# An antibody Fv against a heavy-metal-associated domain

Target, a heavy-metal-associated domain-containing protein from Actinomycetota: MSETTLSIPGIHCEHCQSSIEGALGELEGVRSARVSVPERTVDVDYDESVVDIDAIKDTILEQGYDLPA

Starting Fv: VH: QVQLQQSGAELMKPGASVKISCKSTGYDFTEYWMEWIKQRPGHGLEWIGEIFAGAGLTNYNEKFKGKATFTADTSSNTAYMQLSSLTFEDSAVYYCARYDYEDDAVGMAYWGQGTSVTVSS VL: DIVMTQSPSSLSASLGGRVTITCKASQDVRNMVGWYQHRPGKGPRLLIHYASNLAPGIPSRFSGGGSGRDYSFNISNLEPEDIATYYCLQDFNTYTFGGGTKLEIK

The site comprised three stretches of the target: Pro9 to Cys16, Val37 to Thr41, and Gln63 to Asp66. Antibody residues are marked VH or VL and numbered sequentially along each chain; unmarked residues are the target's. All structures and binding effects were computed, not measured, and may be mistaken.

## The VH loops around Pro38 and Arg40

The starting Fv was the current lead when VH tyrosine 101, which lay against Val37 and Pro38, was swapped to asparagine. This variant was predicted to bind less strongly. The asparagine touched Cys13 instead, and new contacts elsewhere apparently did not make up for the lost ring.

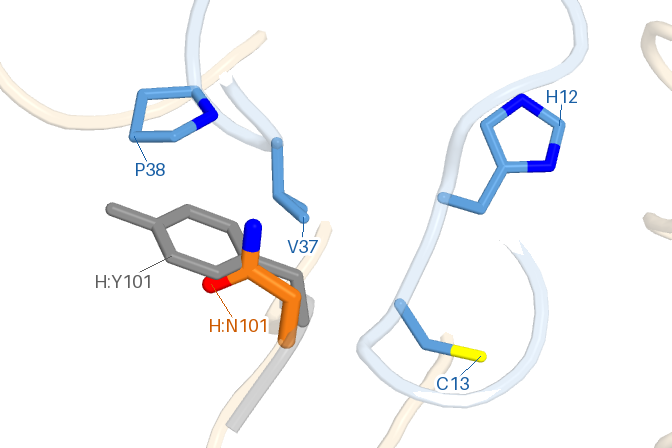
VH tyrosine 101 to asparagine beside target His12, Cys13, Val37 and Pro38, with the old side chain gray, the new one orange and the target blue. Dashes in these pictures mark polar contacts in a single prediction; a bond that most other predictions lack is treated as absent in the text.

The next variant combined VH glutamate 31 to aspartate, VH aspartate 100 to glutamate and VH aspartate 103 to tryptophan. The first had grazed Pro38, the second had no stable contact, and the third sat near the like-charged Glu14. Predicted binding was impaired. None of the new residues held a contact, and the interface offered no clear explanation.

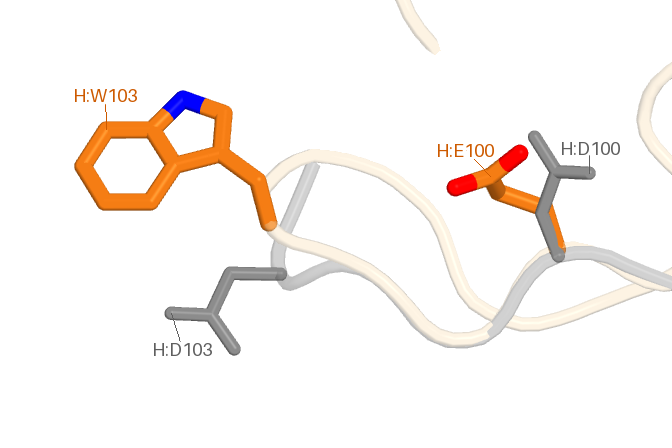
VH aspartate 103 to tryptophan and VH aspartate 100 to glutamate, with the old binder overlaid on the new pose.

VH tyrosine 99, which rested on His12, was changed to glutamate. With this swap, the modelled Fv appeared to bind less tightly. The glutamate still touched His12 and formed a salt bridge with Arg40. Since VH Glu50 already paired with that arginine, burying another acid may have cost more than it returned.

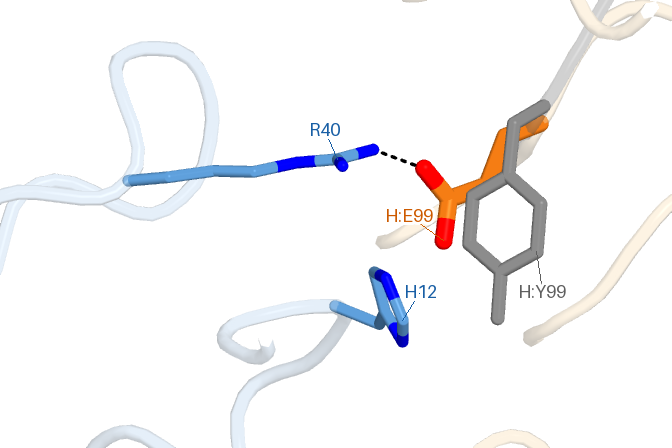
VH tyrosine 99 to glutamate, with target His12 and Arg40.

VH phenylalanine 52 to leucine, VH tyrosine 99 to proline and VH tyrosine 101 to histidine replaced rings that together covered His12 and Val37 to Glu39. The Fv was now expected to bind far less readily. No reliable pose emerged, so lost packing and a proline-distorted loop were only possibilities.

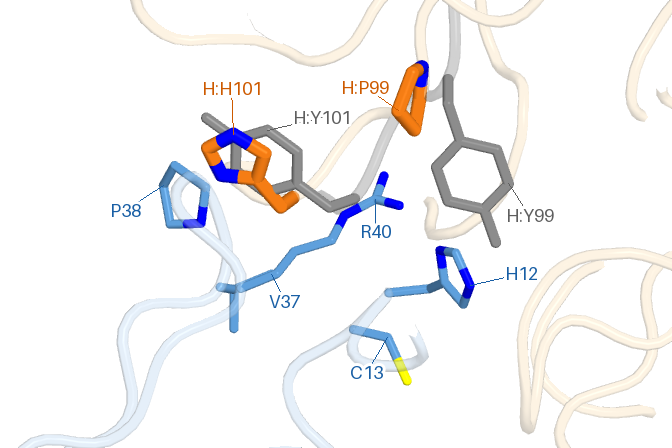
VH tyrosine 101 to histidine and VH tyrosine 99 to proline, with target His12, Cys13, Val37, Pro38 and Arg40.

## The VL loops from His12 to Asp66

Still on the starting Fv, VH aspartate 103 to glutamate joined VL arginine 30 to methionine and VL phenylalanine 92 to leucine. The aspartate had neighboured Glu14, the arginine had hydrogen-bonded to the Gln63 backbone, and the phenylalanine had covered Gly64 and Tyr65. Computed binding deteriorated. The charge conflict remained, the methionine lost the hydrogen bond, and the leucine kept only Tyr65. The missing bond was a plausible cause, though it was not isolated.

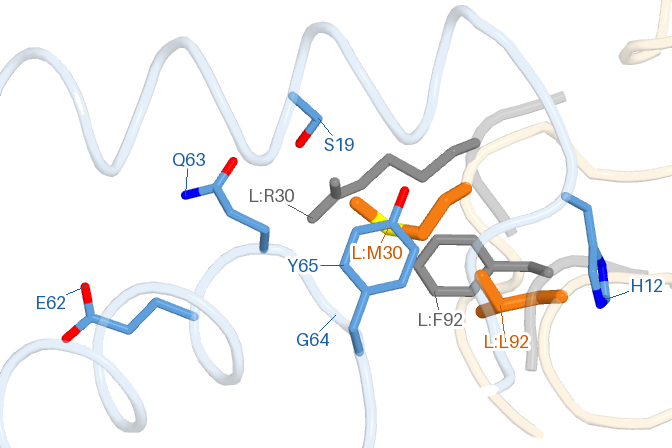
VL phenylalanine 92 to leucine and VL arginine 30 to methionine, with target His12, Ser19 and Glu62 to Tyr65.

VL phenylalanine 92 to asparagine, made alone, removed the ring from Gly64 and Tyr65. By prediction, this variant probably bound about as strongly, and it was not kept. The asparagine only brushed Gly10 and His12, while VL Arg30 and VL Tyr95 lost hydrogen bonds. The ring seemed dispensable.

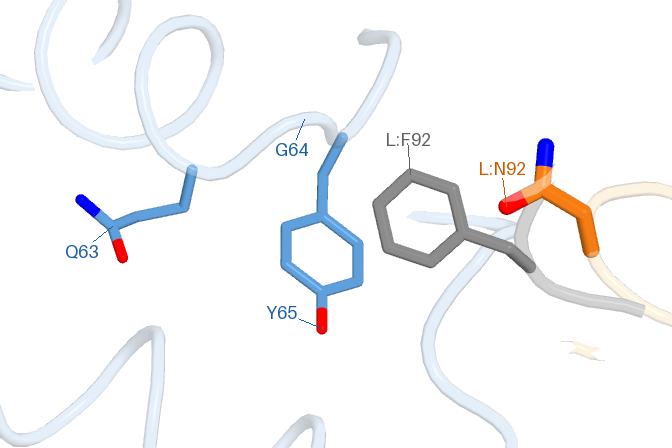
VL phenylalanine 92 to asparagine, with target Gln63, Gly64 and Tyr65.

That swap recurred alongside VH glutamate 31 to lysine, at the edge of Pro38, and VL tyrosine 95 to phenylalanine, which removed a hydroxyl bonded to His12. Predicted binding was improved, and all three swaps entered the current lead. VL Phe95 still lay against His12, VH Lys31 grazed Pro38, and VL Asn92 held no contact. Hydrogen bonds shifted, VL Arg30 from Gln63 to Tyr65 and VL Asn93 from Asp66 to the Gly64 backbone. The loops may have seated better, but no single swap could be credited.

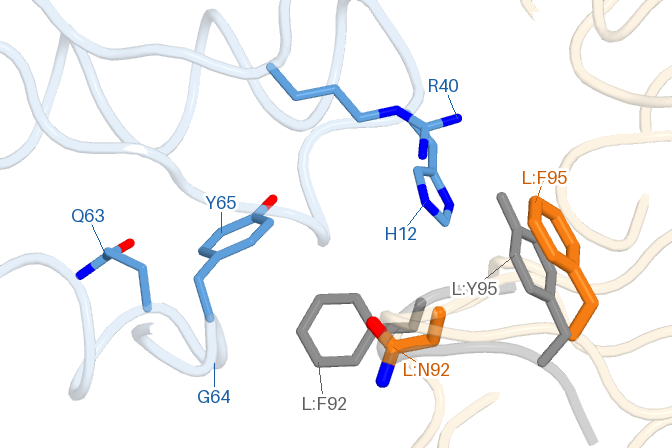
VL phenylalanine 92 to asparagine and VL tyrosine 95 to phenylalanine, with target His12, Arg40 and Gln63 to Tyr65.

VL aspartate 91, whose backbone hydrogen-bonded to His12, was changed to glutamate. The modelled Fv appeared to bind more tightly and became the current lead. The backbone bond persisted, VL Arg30 regained the Gln63 backbone, and VL Met32 moved from Cys13 to Cys16. The longer side chain perhaps helped by adjusting its neighbours.

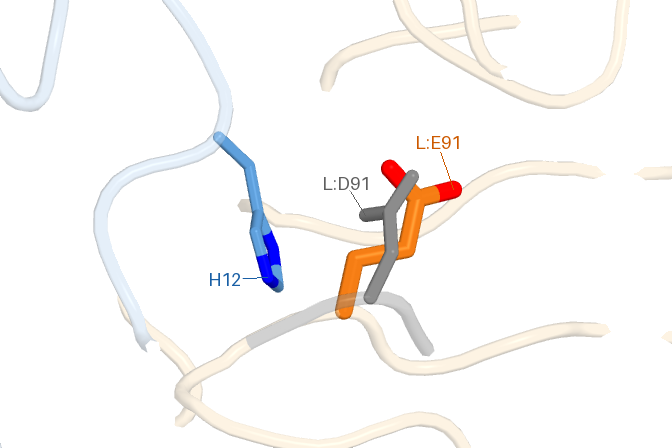
VL aspartate 91 to glutamate, with target His12.

VL arginine 30 to lysine and VL asparagine 93 to serine came together. The arginine had hydrogen-bonded to Gln63 and Tyr65, and the asparagine to His12 and the backbones of Gly64 and Asp66. The Fv was now predicted to bind far less readily. The lysine merely skimmed Gln63 and Gly64, and the serine bonded only to Asp66. Charge and polarity were conserved, so the network probably depended on side-chain reach and shape.

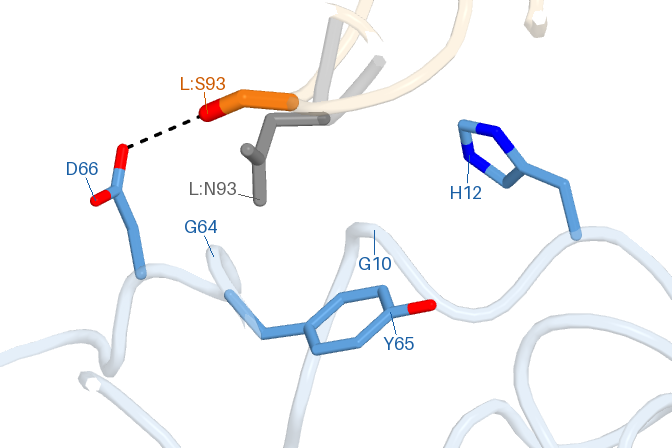
VL asparagine 93 to serine, with target Gly10, His12 and Gly64 to Asp66.

## The flanks at Pro38 and His15

VH tryptophan 33 to phenylalanine was combined with VL tyrosine 50 to phenylalanine and VL asparagine 92 to aspartate. The tryptophan had bonded to the Pro38 backbone and lain against Arg40, the tyrosine had touched His15, and the asparagine had grazed Gly64. Computed binding deteriorated sharply against the current lead. VH Phe33 met Glu39 and Arg40 without the hydrogen bond, VL Phe50 left His15, and VL Asp92 made only glancing contacts. VL Asn93 also lost its bonds to the target backbone, so the damage may have spanned both chains.

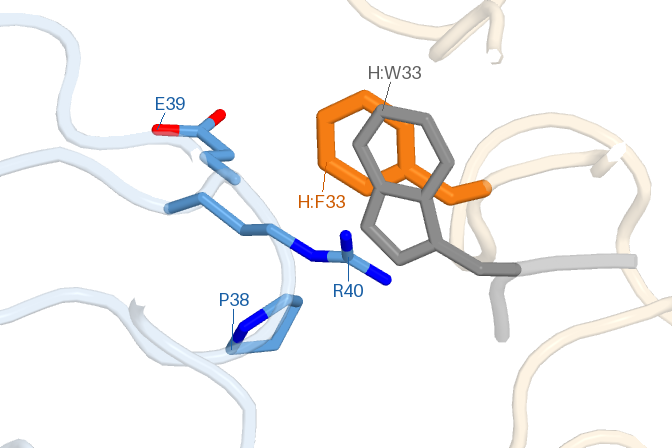
VH tryptophan 33 to phenylalanine, with target Pro38, Glu39 and Arg40.

VH aspartate 103 to threonine removed the negative charge beside Glu14. This variant was expected to bind about as strongly and was not carried forward. The threonine touched Glu14 and His15, and its loop gained backbone hydrogen bonds to Glu14. Why these contacts brought no benefit was unclear.

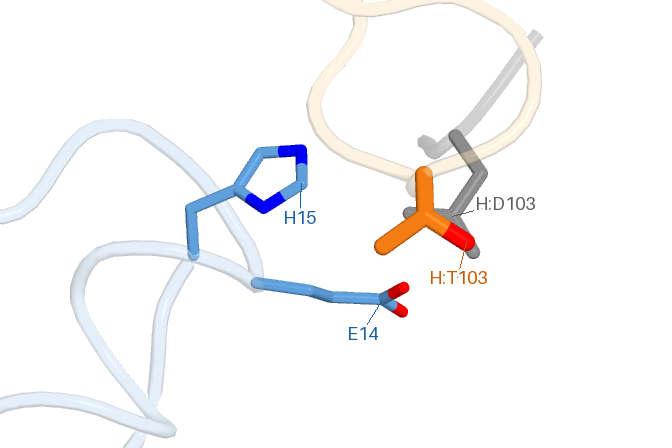
VH aspartate 103 to threonine, with target Glu14 and His15.

VH tryptophan 33, the partner of Pro38 and Arg40, was next swapped alone to tyrosine. Modelled binding was impaired. The tyrosine stayed against Arg40 but bonded to the Glu39 backbone instead, and VH Glu35 gained a salt bridge to Arg40. Both smaller rings tried here lost the Pro38 bond, suggesting that the indole's size and donor position mattered.

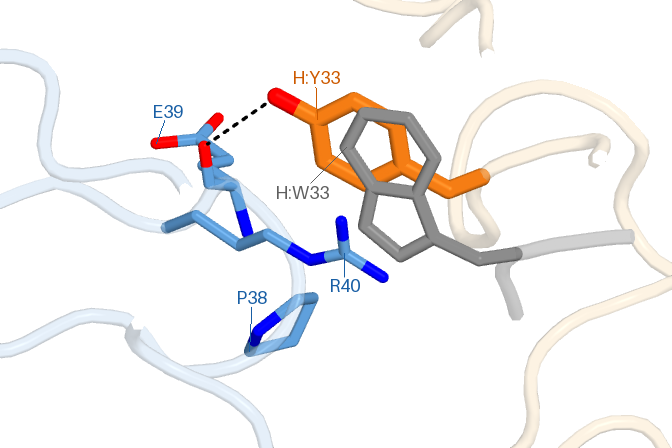
VH tryptophan 33 to tyrosine, with target Pro38, Glu39 and Arg40.

## Both chains around His12

VH leucine 57 to tyrosine was paired with VH tyrosine 99 to histidine; the old residues had brushed Glu39 and rested on His12, respectively. With these swaps, the Fv appeared in the prediction to bind more tightly, and it became the current lead. VH Tyr57 only skimmed Glu39 and Thr41, whereas VH His99 kept His12 and hydrogen-bonded to Arg40. VH Glu35 also paired with Arg40, and VL Glu91 gained packing and another hydrogen bond with His12. Unlike the earlier glutamate, histidine could engage Arg40 while remaining an uncharged ring. That may have helped, although the two swaps were never separated.

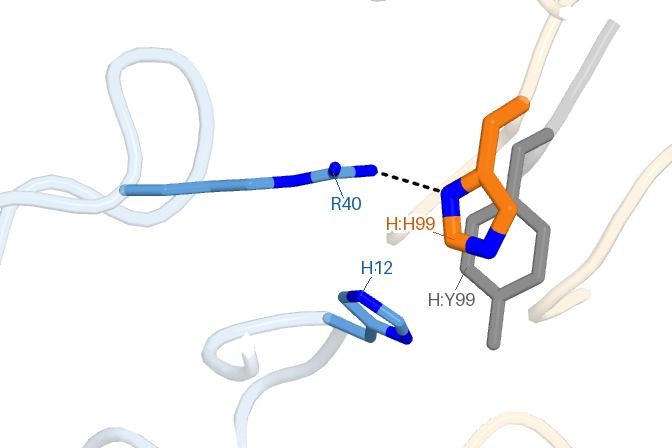
VH tyrosine 99 to histidine, with target His12 and Arg40.

VL tyrosine 50, which leaned on His15, was changed to glutamine. The Fv was predicted to bind much as before, and the current lead stood. The glutamine made no lasting contact, suggesting that packing against His15 contributed little.

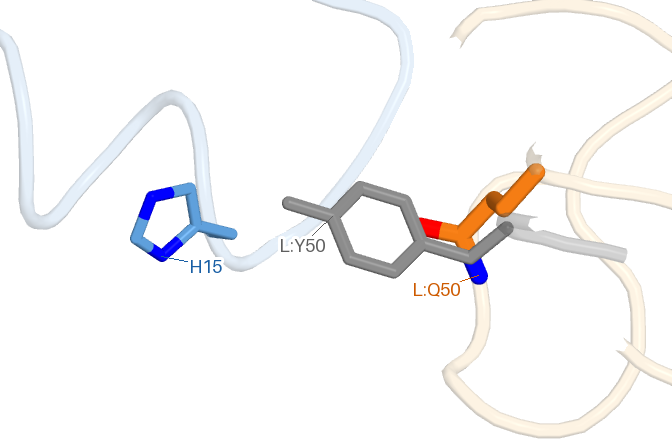
VL tyrosine 50 to glutamine, with target His15.

Another variant carried VH valine 106 to phenylalanine, VL glutamate 91 to threonine and VL asparagine 93 to proline. These residues had engaged Cys13, His12 and Gly64 to Asp66, respectively. Predicted binding deteriorated greatly. The complex could not be modelled with confidence, leaving crowding at Cys13 and lost hydrogen bonds as conjectures.

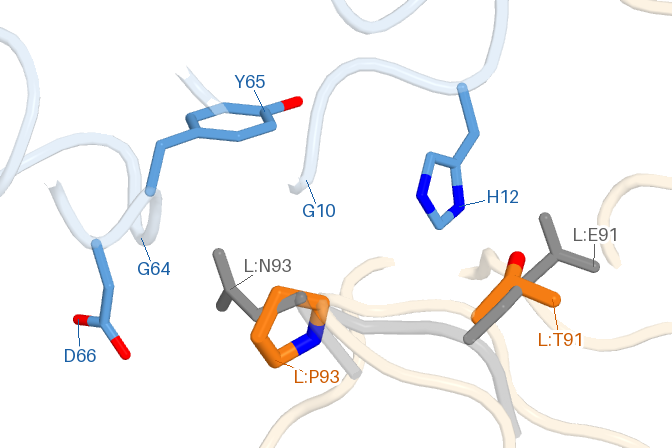
VL asparagine 93 to proline and VL glutamate 91 to threonine, with target Gly10, His12 and Gly64 to Asp66.

VL glutamate 91, which held His12 through both backbone and side chain, was swapped alone to serine. This variant was predicted to bind less strongly and was dropped. Only the backbone bond survived. Serine, like the original aspartate, was probably too short to do more.

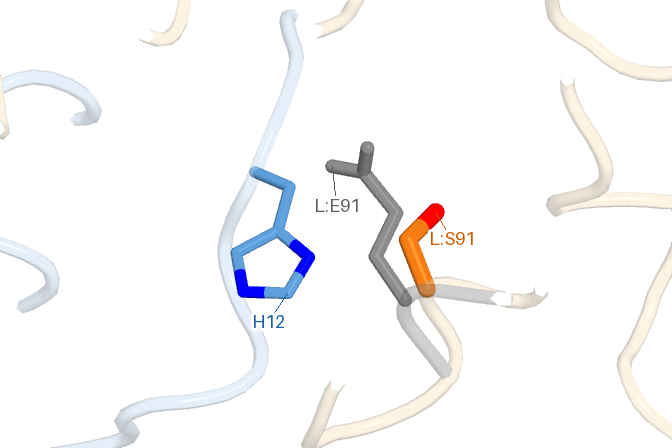
VL glutamate 91 to serine, with target His12.

## The whole interface

The best design overall was the variant that added VH Tyr57 and VH His99: VH: QVQLQQSGAELMKPGASVKISCKSTGYDFTKYWMEWIKQRPGHGLEWIGEIFAGAGYTNYNEKFKGKATFTADTSSNTAYMQLSSLTFEDSAVYYCARHDYEDDAVGMAYWGQGTSVTVSS VL: DIVMTQSPSSLSASLGGRVTITCKASQDVRNMVGWYQHRPGKGPRLLIHYASNLAPGIPSRFSGGGSGRDYSFNISNLEPEDIATYYCLQENNTFTFGGGTKLEIK

It also carried VH Lys31, VL Glu91, VL Asn92 and VL Phe95. Its interface was modelled with confidence, and its predicted binding was far better than that of the starting Fv.

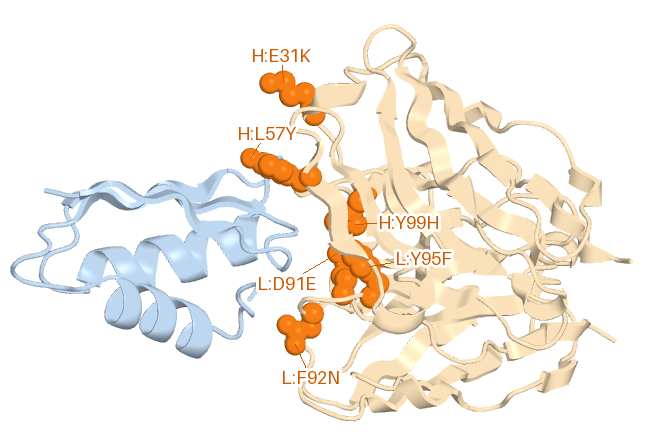
The final complex, with the target pale blue, the binder pale orange and the changed side chains as orange spheres.

The predictions favored a binder that surrounded target His12 and Arg40 and hydrogen-bonded along Gly64 to Asp66. His12 suited a long acidic side chain at VL 91 and rings at VL 95 and VH 99, where histidine also reached Arg40. That arginine lay against VH Trp33 and paired with VH Glu35 and VH Glu50. The Val37 to Glu39 surface was covered by aromatics at VH 52 and VH 101, while the Gly64 loop favored keeping VL Arg30 and VL Asn93 together.

The predictions argued against smaller rings at VH 33, glutamate at VH 99, asparagine at VH 101 and short residues at VL 91. Prolines in the contact loops appeared only in combinations that fared very poorly. VL 50, VL 92 and VH 103 each tolerated a neutral polar swap, and added contacts alone did not guarantee better predicted binding.